Our target is a DUF3303 domain-containing protein from a Candidatus Bathyarchaeota archaeon, with this sequence: MKWIAFWDMTPTDMDINLEKYKELLAAREKKDPRFPLKPLSDNYAFPGEYRGFILYGDETTDEQLMNIAYHFKDTMNWTFEPIVTAAKTIEAYMKMKK

The site we are looking at brings together a helix face, a loop and a strand. The binder is a nanobody, numbered sequentially along its chain rather than by an antibody scheme, and it starts as: QVKLQESGGGLVQPGESLTLSCAVSVRGPTVLETGWYRQAPGKQREMVASITSGGILTYLDSVKGRFTVSRDNTKNTVKLQMNSLKPEDTAIYYCNAFTDYRGRYRNYWGQGTQVTVSS

A model of the two together, with the target as the first chain:
Amino acid sequence: MKWIAFWDMTPTDMDINLEKYKELLAAREKKDPRFPLKPLSDNYAFPGEYRGFILYGDETTDEQLMNIAYHFKDTMNWTFEPIVTAAKTIEAYMKMKK
Amino acid sequence: QVKLQESGGGLVQPGESLTLSCAVSVRGPTVLETGWYRQAPGKQREMVASITSGGILTYLDSVKGRFTVSRDNTKNTVKLQMNSLKPEDTAIYYCNAFTDYRGRYRNYWGQGTQVTVSS
């Protein structure tokens, strides 16, 4: 199960969130098991807004995603949604047709 | 839906006490943690005290022994007892709730209540 992780914050929290993000990157470099070791994508931001997203791969656990949200508690909102390829949804549909 | 309303701020002299109260109204999300934050002019907002859904308390070092956070689940309120107030405690105090709704981790903030400790 892959994930899309949306984040959003107020502009006044940018500096503190940059510092928290540096901490997350350092933890990832040390292979800290509390967090996903490698995202599936770059961290993308929507131009002119204080929000964006990251993709996470099949190895990422629900607990690791929760730990990300707690790491940024009080300065950032997170939304984690499971995703699959459209091809996989088509495959599942075809199996349900008898 | 989450709504937070603070009360109890005011002007006091050093050494005096205040009790802040936060009415927490939640429909839908699970509240994982509630707490009190403060922001003085020109400073970053800082966590003062928090309480998790499981009852774990965390305090800013400079307020330990002076401030006490508590939660009344029957009245849906979170209180901050502030004793031995100092001029450096002067700030707007905000109630915060950190919630989870189906993998949506959100922060909700009250409007804030001013605490002023005269020097």

Every structure and binding outcome here is a prediction, with no measured affinity behind it.

In the starting model, the binder's CDR3 runs alongside the target strand from Asn77 to Phe80 and reaches over to the helix carrying Met66, Ala69 and Tyr70. CDR1 meets target Tyr70 and Lys73, while the binder's framework residues Tyr37, Arg45 and Trp109 gather around target Asp74. At each step we compare a variant with the best design so far, which I call the parent.

We begin with R106S+N107T in CDR3. Binder Arg106 forms a salt bridge with target Asp8 and leans on Asn77, while binder Asn107 hydrogen-bonds to Asn77 and to the backbone of target Asp74 and Met76. When the pair is introduced, the predicted complex is far weaker, and the binder cannot be placed reliably. Serine has no charge and threonine has less reach than asparagine, so either substitution could be responsible.

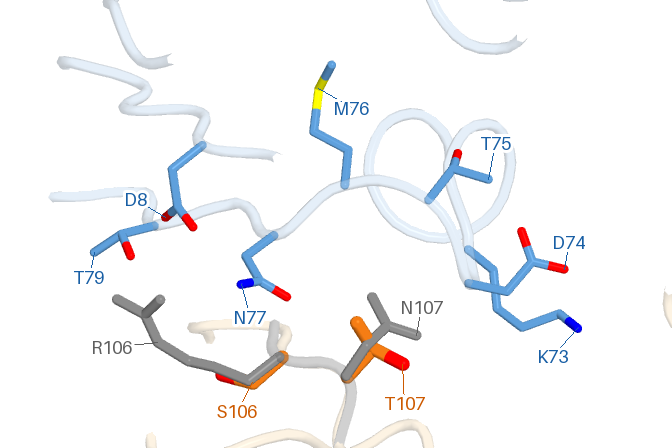
R106S+N107T is laid onto the parent's pose, with old side chains in gray, new ones in orange, and target residues, including Asp8, Asp74, Met76 and Asn77, in blue. The close-ups each come from a single predicted structure, whose polar contacts are dashed; the text follows the consensus of the predictions, so the two can differ.

Next comes R102Q, at a CDR3 arginine that only grazes target Phe80. The modelled interaction keeps about the strength of the parent, which we retain. Glutamine brushes Phe80 just as lightly, suggesting that the positive charge here contributes little.

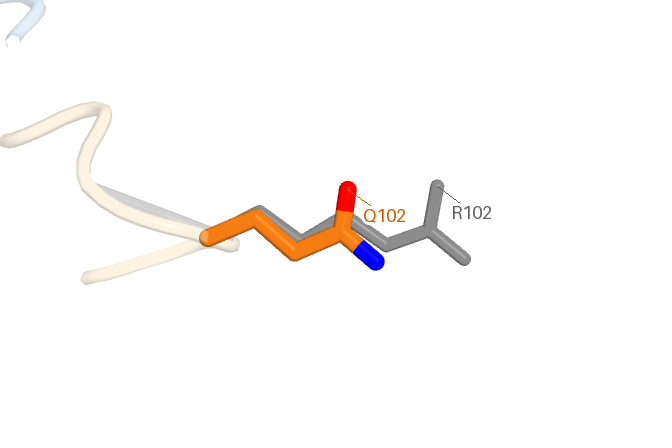
R102Q is shown with no target residue close enough to draw.

L32P+F98M changes two residues facing the target helix. Leu32 in CDR1 rests against target Tyr70, and Phe98 in CDR3 lies across Ala69, Tyr70 and Lys73. Predicted affinity decreases sharply from the parent's, and no dependable pose emerges. Proline may distort CDR1, and flexible methionine may be a poor stand-in for a flat ring, but we cannot separate the two effects.

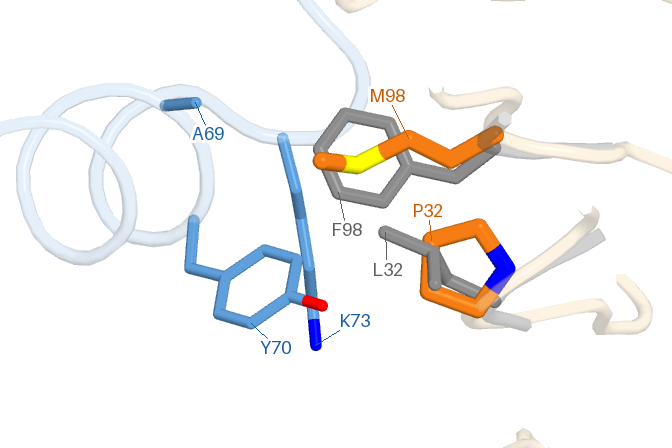
L32P+F98M appears with target Ala69, Tyr70 and Lys73.

Now take L32V+N107Y, which alters the leucine against target Tyr70 and the asparagine bonded to target Asp74, Met76 and Asn77. The computed effect on binding is strongly unfavorable, with no trustworthy arrangement to inspect. A bulky tyrosine probably cannot reproduce the small amide's hydrogen bonds, and the shorter valine may add to the cost.

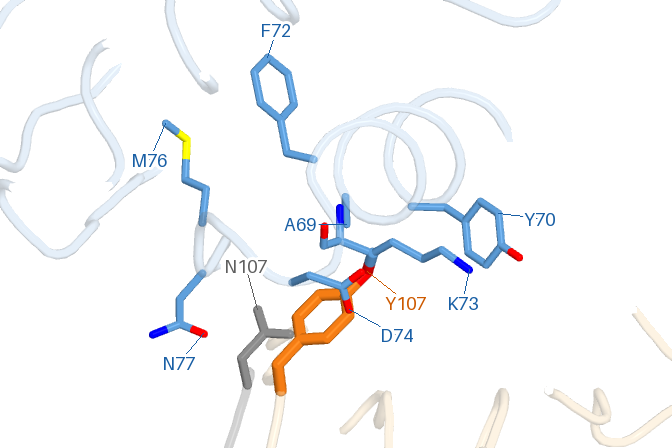
N107Y is shown among target residues including Lys73, Asp74, Met76 and Asn77.

In R102T+Y105K, the arginine at the fringe of target Phe80 changes together with CDR3's Tyr105. That tyrosine nestles against target Met66, Ala69 and Phe80, while its backbone pairs with that of Trp78. The prediction, in summary, is a large setback, and the binder's position becomes uncertain. Since position 102 has already tolerated glutamine, I suspect the lysine, which would bring a charge onto a hydrophobic patch, though this step does not isolate it.

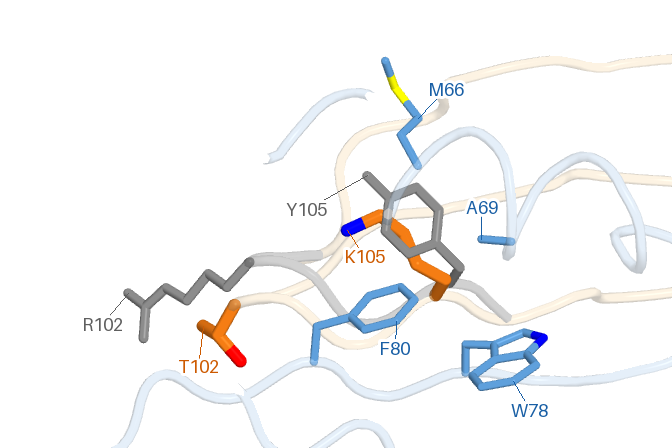
R102T+Y105K is drawn with target Met66, Ala69, Trp78 and Phe80.

F98I+R104T replaces the ring lying over target Ala69, Tyr70 and Lys73, along with CDR3's Arg104, which rests on target Thr79. Per the model, this probably lowers affinity a great deal. There is no reliable pose to read, but both replacements are short and branched, and either could leave a gap against the target.

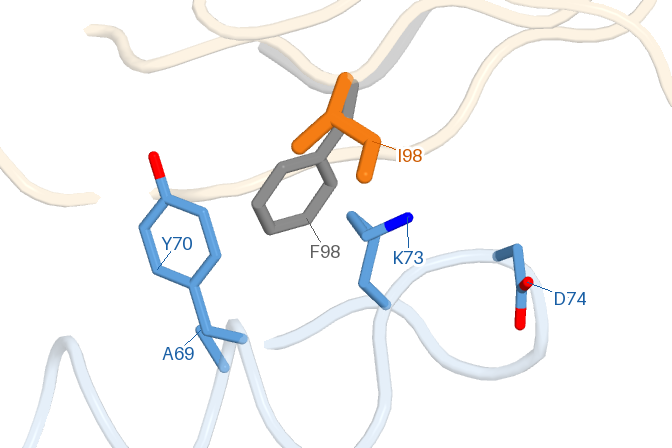
F98I is laid onto the parent's pose beside target Ala69, Tyr70, Lys73 and Asp74.

T34V+D100E changes Thr34 in CDR1 and Asp100 in CDR3, neither of which holds a steady contact with the target. With these substitutions, the predicted complex is tighter, and this variant becomes the parent. Val34 and Glu100 make no steady contact either, so the contacts do not explain the gain. One or both may help the binder's loops settle into a suitable shape, but that is conjecture.

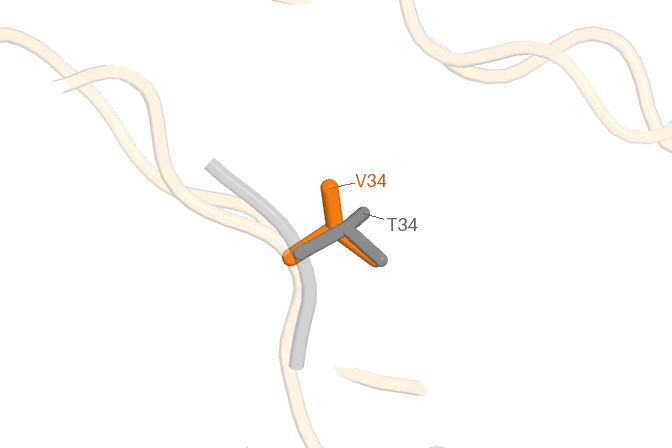
T34V is shown with no target residue near enough to include.

Y105M+R106K exchanges the tyrosine on target Met66, Ala69 and Phe80 and the arginine paired with target Asp8. The modelled interaction loses a great deal of strength against the new parent, and no convincing pose remains. Methionine is still hydrophobic and lysine still positive, so at one position or both, shape seems to matter beyond broad chemical class.

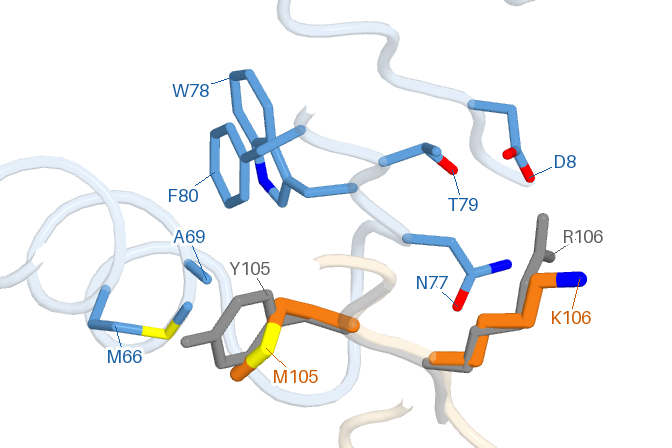
Y105M+R106K appears with target residues including Asp8, Met66, Ala69, Asn77 and Phe80.

Y105H changes only that tyrosine on the target's hydrophobic patch. Relative to the parent, expected affinity falls steeply, and the model finds no secure placement. Here we can assign the loss to position 105. Histidine is aromatic but smaller and more polar, so the patch probably needs a larger, greasier ring.

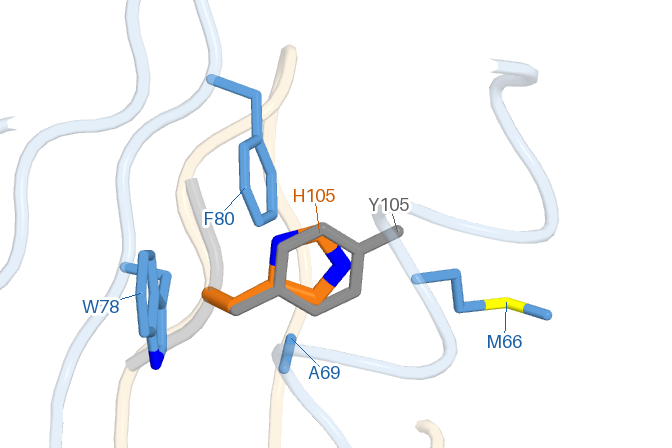
Y105H is drawn with target Met66, Ala69, Trp78 and Phe80.

E33Q takes us to CDR1, where the parent's Glu33 lies against target Lys73. The predicted effect on binding is unfavorable. Gln33 still lies against that lysine, so packing does not account for the difference. Lost charge attraction is a plausible reason: the glutamate forms a salt bridge with Lys73 in the starting model, although that bridge is not seen in this parent.

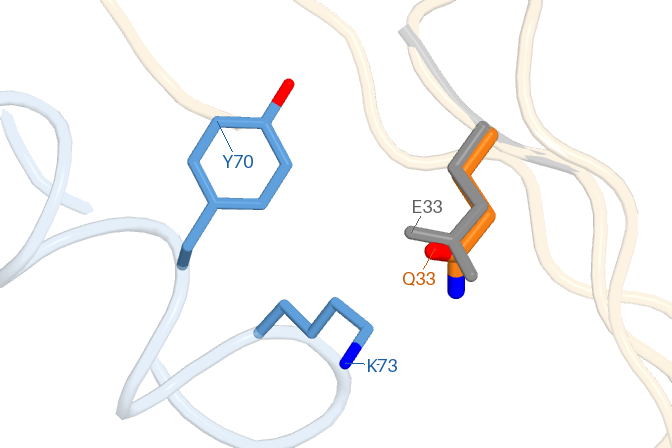
E33Q is shown beside target Tyr70 and Lys73.

Consider Y105I+N107Y. The parent's Tyr105 covers target Met66, Ala69 and Phe80, and its Asn107 touches Asp74 and hydrogen-bonds to Met76 and Asn77. In short, the model predicts a major setback, with no settled binding geometry. Isoleucine may cover the patch poorly, and tyrosine may crowd the target loop.

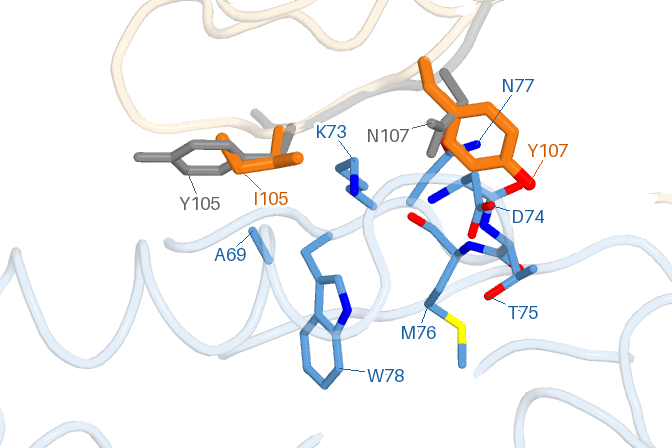
Y105I+N107Y is laid onto the parent's pose near target residues including Ala69, Asp74, Met76, Asn77 and Trp78.

F98Y+R102M adds a hydroxyl to the ring on target Ala69, Tyr70 and Lys73, and replaces the arginine skimming Phe80. According to the model, affinity probably changes little, so the parent stays. Tyr98 keeps the packing with Ala69 and Lys73, gives up Tyr70, and gains a hydrogen bond to the Ala69 backbone, while Met102 has no lasting target contact. Keeping the ring seems to preserve the fit, with the new bond perhaps offsetting the lost packing.

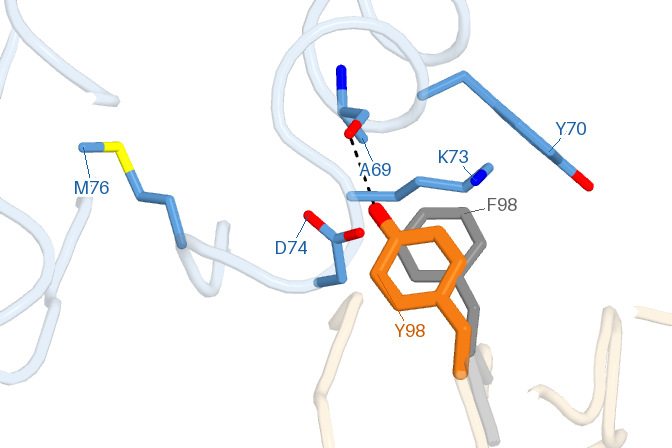
F98Y appears with target Ala69, Tyr70, Lys73, Asp74 and Met76.

F98L replaces the same ring over target Ala69, Tyr70 and Lys73, this time as a lone substitution. With leucine in place, the computed complex is weaker. Leu98 reaches only Tyr70, and nearby, binder Tyr37 loses its hydrogen bond to target Asp74 while binder Arg45 gains a salt bridge to that aspartate. Leucine is apparently too small to span the surface the ring covers, and its neighbors may shift in response.

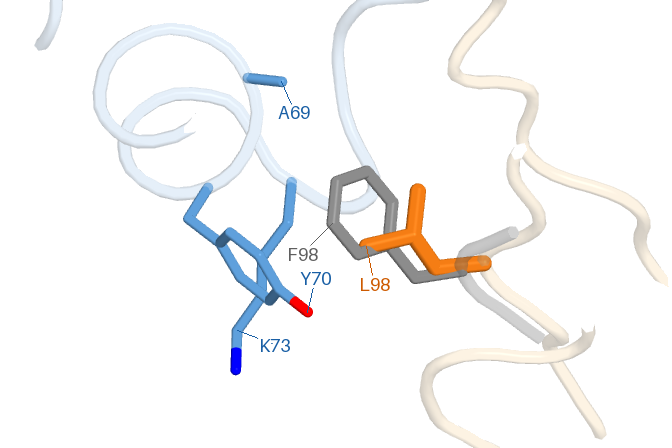
F98L is drawn with target Ala69, Tyr70 and Lys73.

G103R puts a side chain on a CDR3 glycine whose only contact is a backbone hydrogen bond with target Phe80. The predicted interaction gains strength over the parent, and we carry this substitution forward. Arg103 keeps the backbone bond, lies against target Trp3 and Phe80, and forms a salt bridge with Asp62. Arginine likely suits this spot because its long side chain can cover aromatic surface while its charged tip reaches the acid.

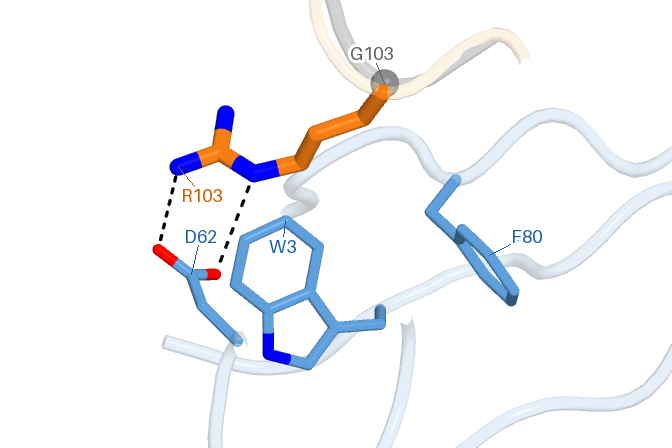
G103R is shown with target Trp3, Asp62 and Phe80.

R103K+Y105P changes that arginine, with its contacts to target Trp3, Asp62 and Phe80, and the tyrosine that covers the hydrophobic patch and pairs with Trp78. Computed affinity drops far below the new parent's, and the pose is no longer dependable. Proline lacks both the aromatic ring and the backbone NH used in strand pairing, which makes it the likelier cause, though the lysine is not tested alone.

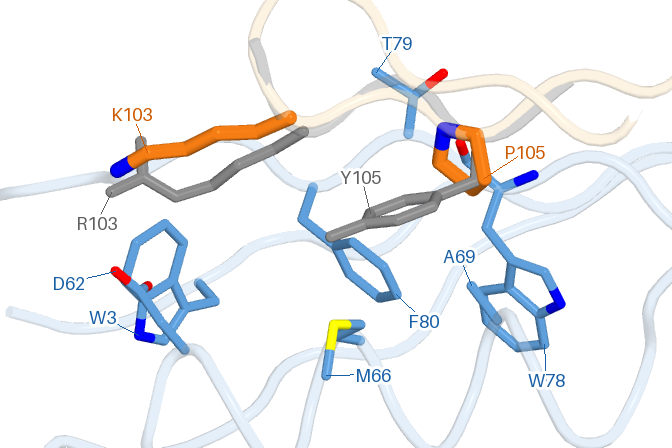
R103K+Y105P is laid onto the parent's pose with target residues including Trp3, Asp62, Met66, Trp78 and Phe80.

R103N+Y105M revisits the arginine bridging to target Asp62 and the tyrosine on Met66, Ala69 and Phe80. The modelled effect on binding is heavily unfavorable. Both backbone pairings survive, but Asn103 touches only Phe80, losing Trp3 and the salt bridge. Met105 contacts Met66, Ala69 and Trp78 and no longer reaches Phe80. Either substitution could contribute, and together they suggest that strand pairing needs support from well-fitted side chains.

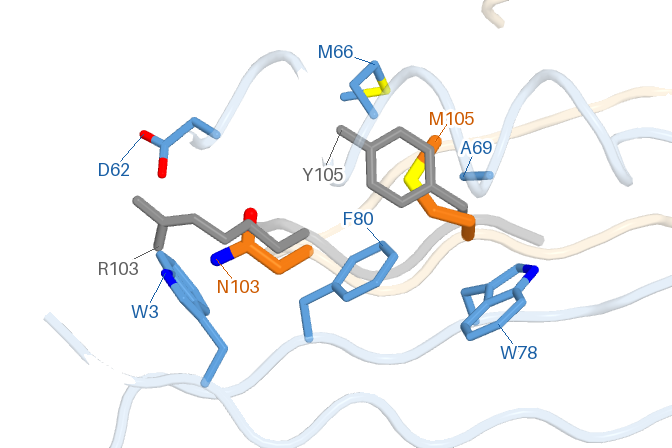
R103N+Y105M appears with target Trp3, Asp62, Met66, Ala69, Trp78 and Phe80.

I56T moves us to CDR2, where Ile56 has no persistent contact with the target. Per the model, this probably leaves affinity about where it is, and we keep the parent. Thr56 makes no regular contact either, which fits a position outside the interface.

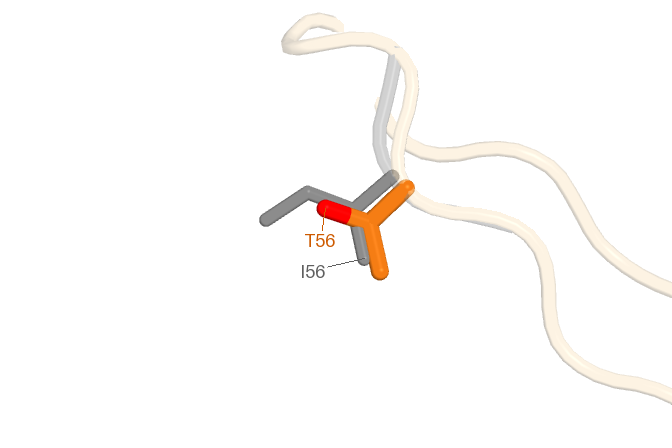
I56T is shown with no target residue within drawing range.

The best design overall therefore carries T34V+D100E+G103R. It is predicted to bind better than the starting nanobody, with moderate confidence in the modelled interface. Its sequence is: QVKLQESGGGLVQPGESLTLSCAVSVRGPTVLEVGWYRQAPGKQREMVASITSGGILTYLDSVKGRFTVSRDNTKNTVKLQMNSLKPEDTAIYYCNAFTEYRRRYRNYWGQGTQVTVSS

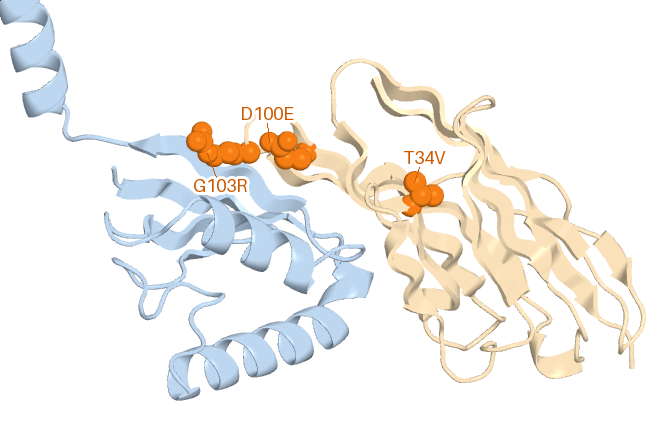
The whole final complex shows the target in pale blue and the binder in pale orange, with the side chains of T34V+D100E+G103R as orange spheres.

So what does this target want from a binder? The predictions favor a CDR3 that pairs its backbone with target Trp78 and Phe80 and covers the neighboring surface with large side chains. They favor arginine at binder position 103, reaching target Trp3 and Asp62, and tyrosine at 105, over Met66, Ala69 and Phe80. At 98 they favor a six-membered aromatic ring against the helix, with tyrosine apparently serving about as well as phenylalanine.

Around that core, they prefer glutamate to glutamine at binder position 33, beside target Lys73. They also support keeping the binder's Leu32, Arg104, Arg106 and hydrogen-bonding Asn107, although these are only ever changed in double substitutions. The framework contacts around target Asp74 persist in the final model but go untested. Binder Val34 and Glu100 are favored as a pair, for reasons the contacts do not reveal, and positions 56 and 102 tolerate the changes tried. What the predictions discourage is giving up the large ring at 98 or 105, neutralizing Glu33 and, more tentatively, putting proline into the paired strand or a bulky residue at 107.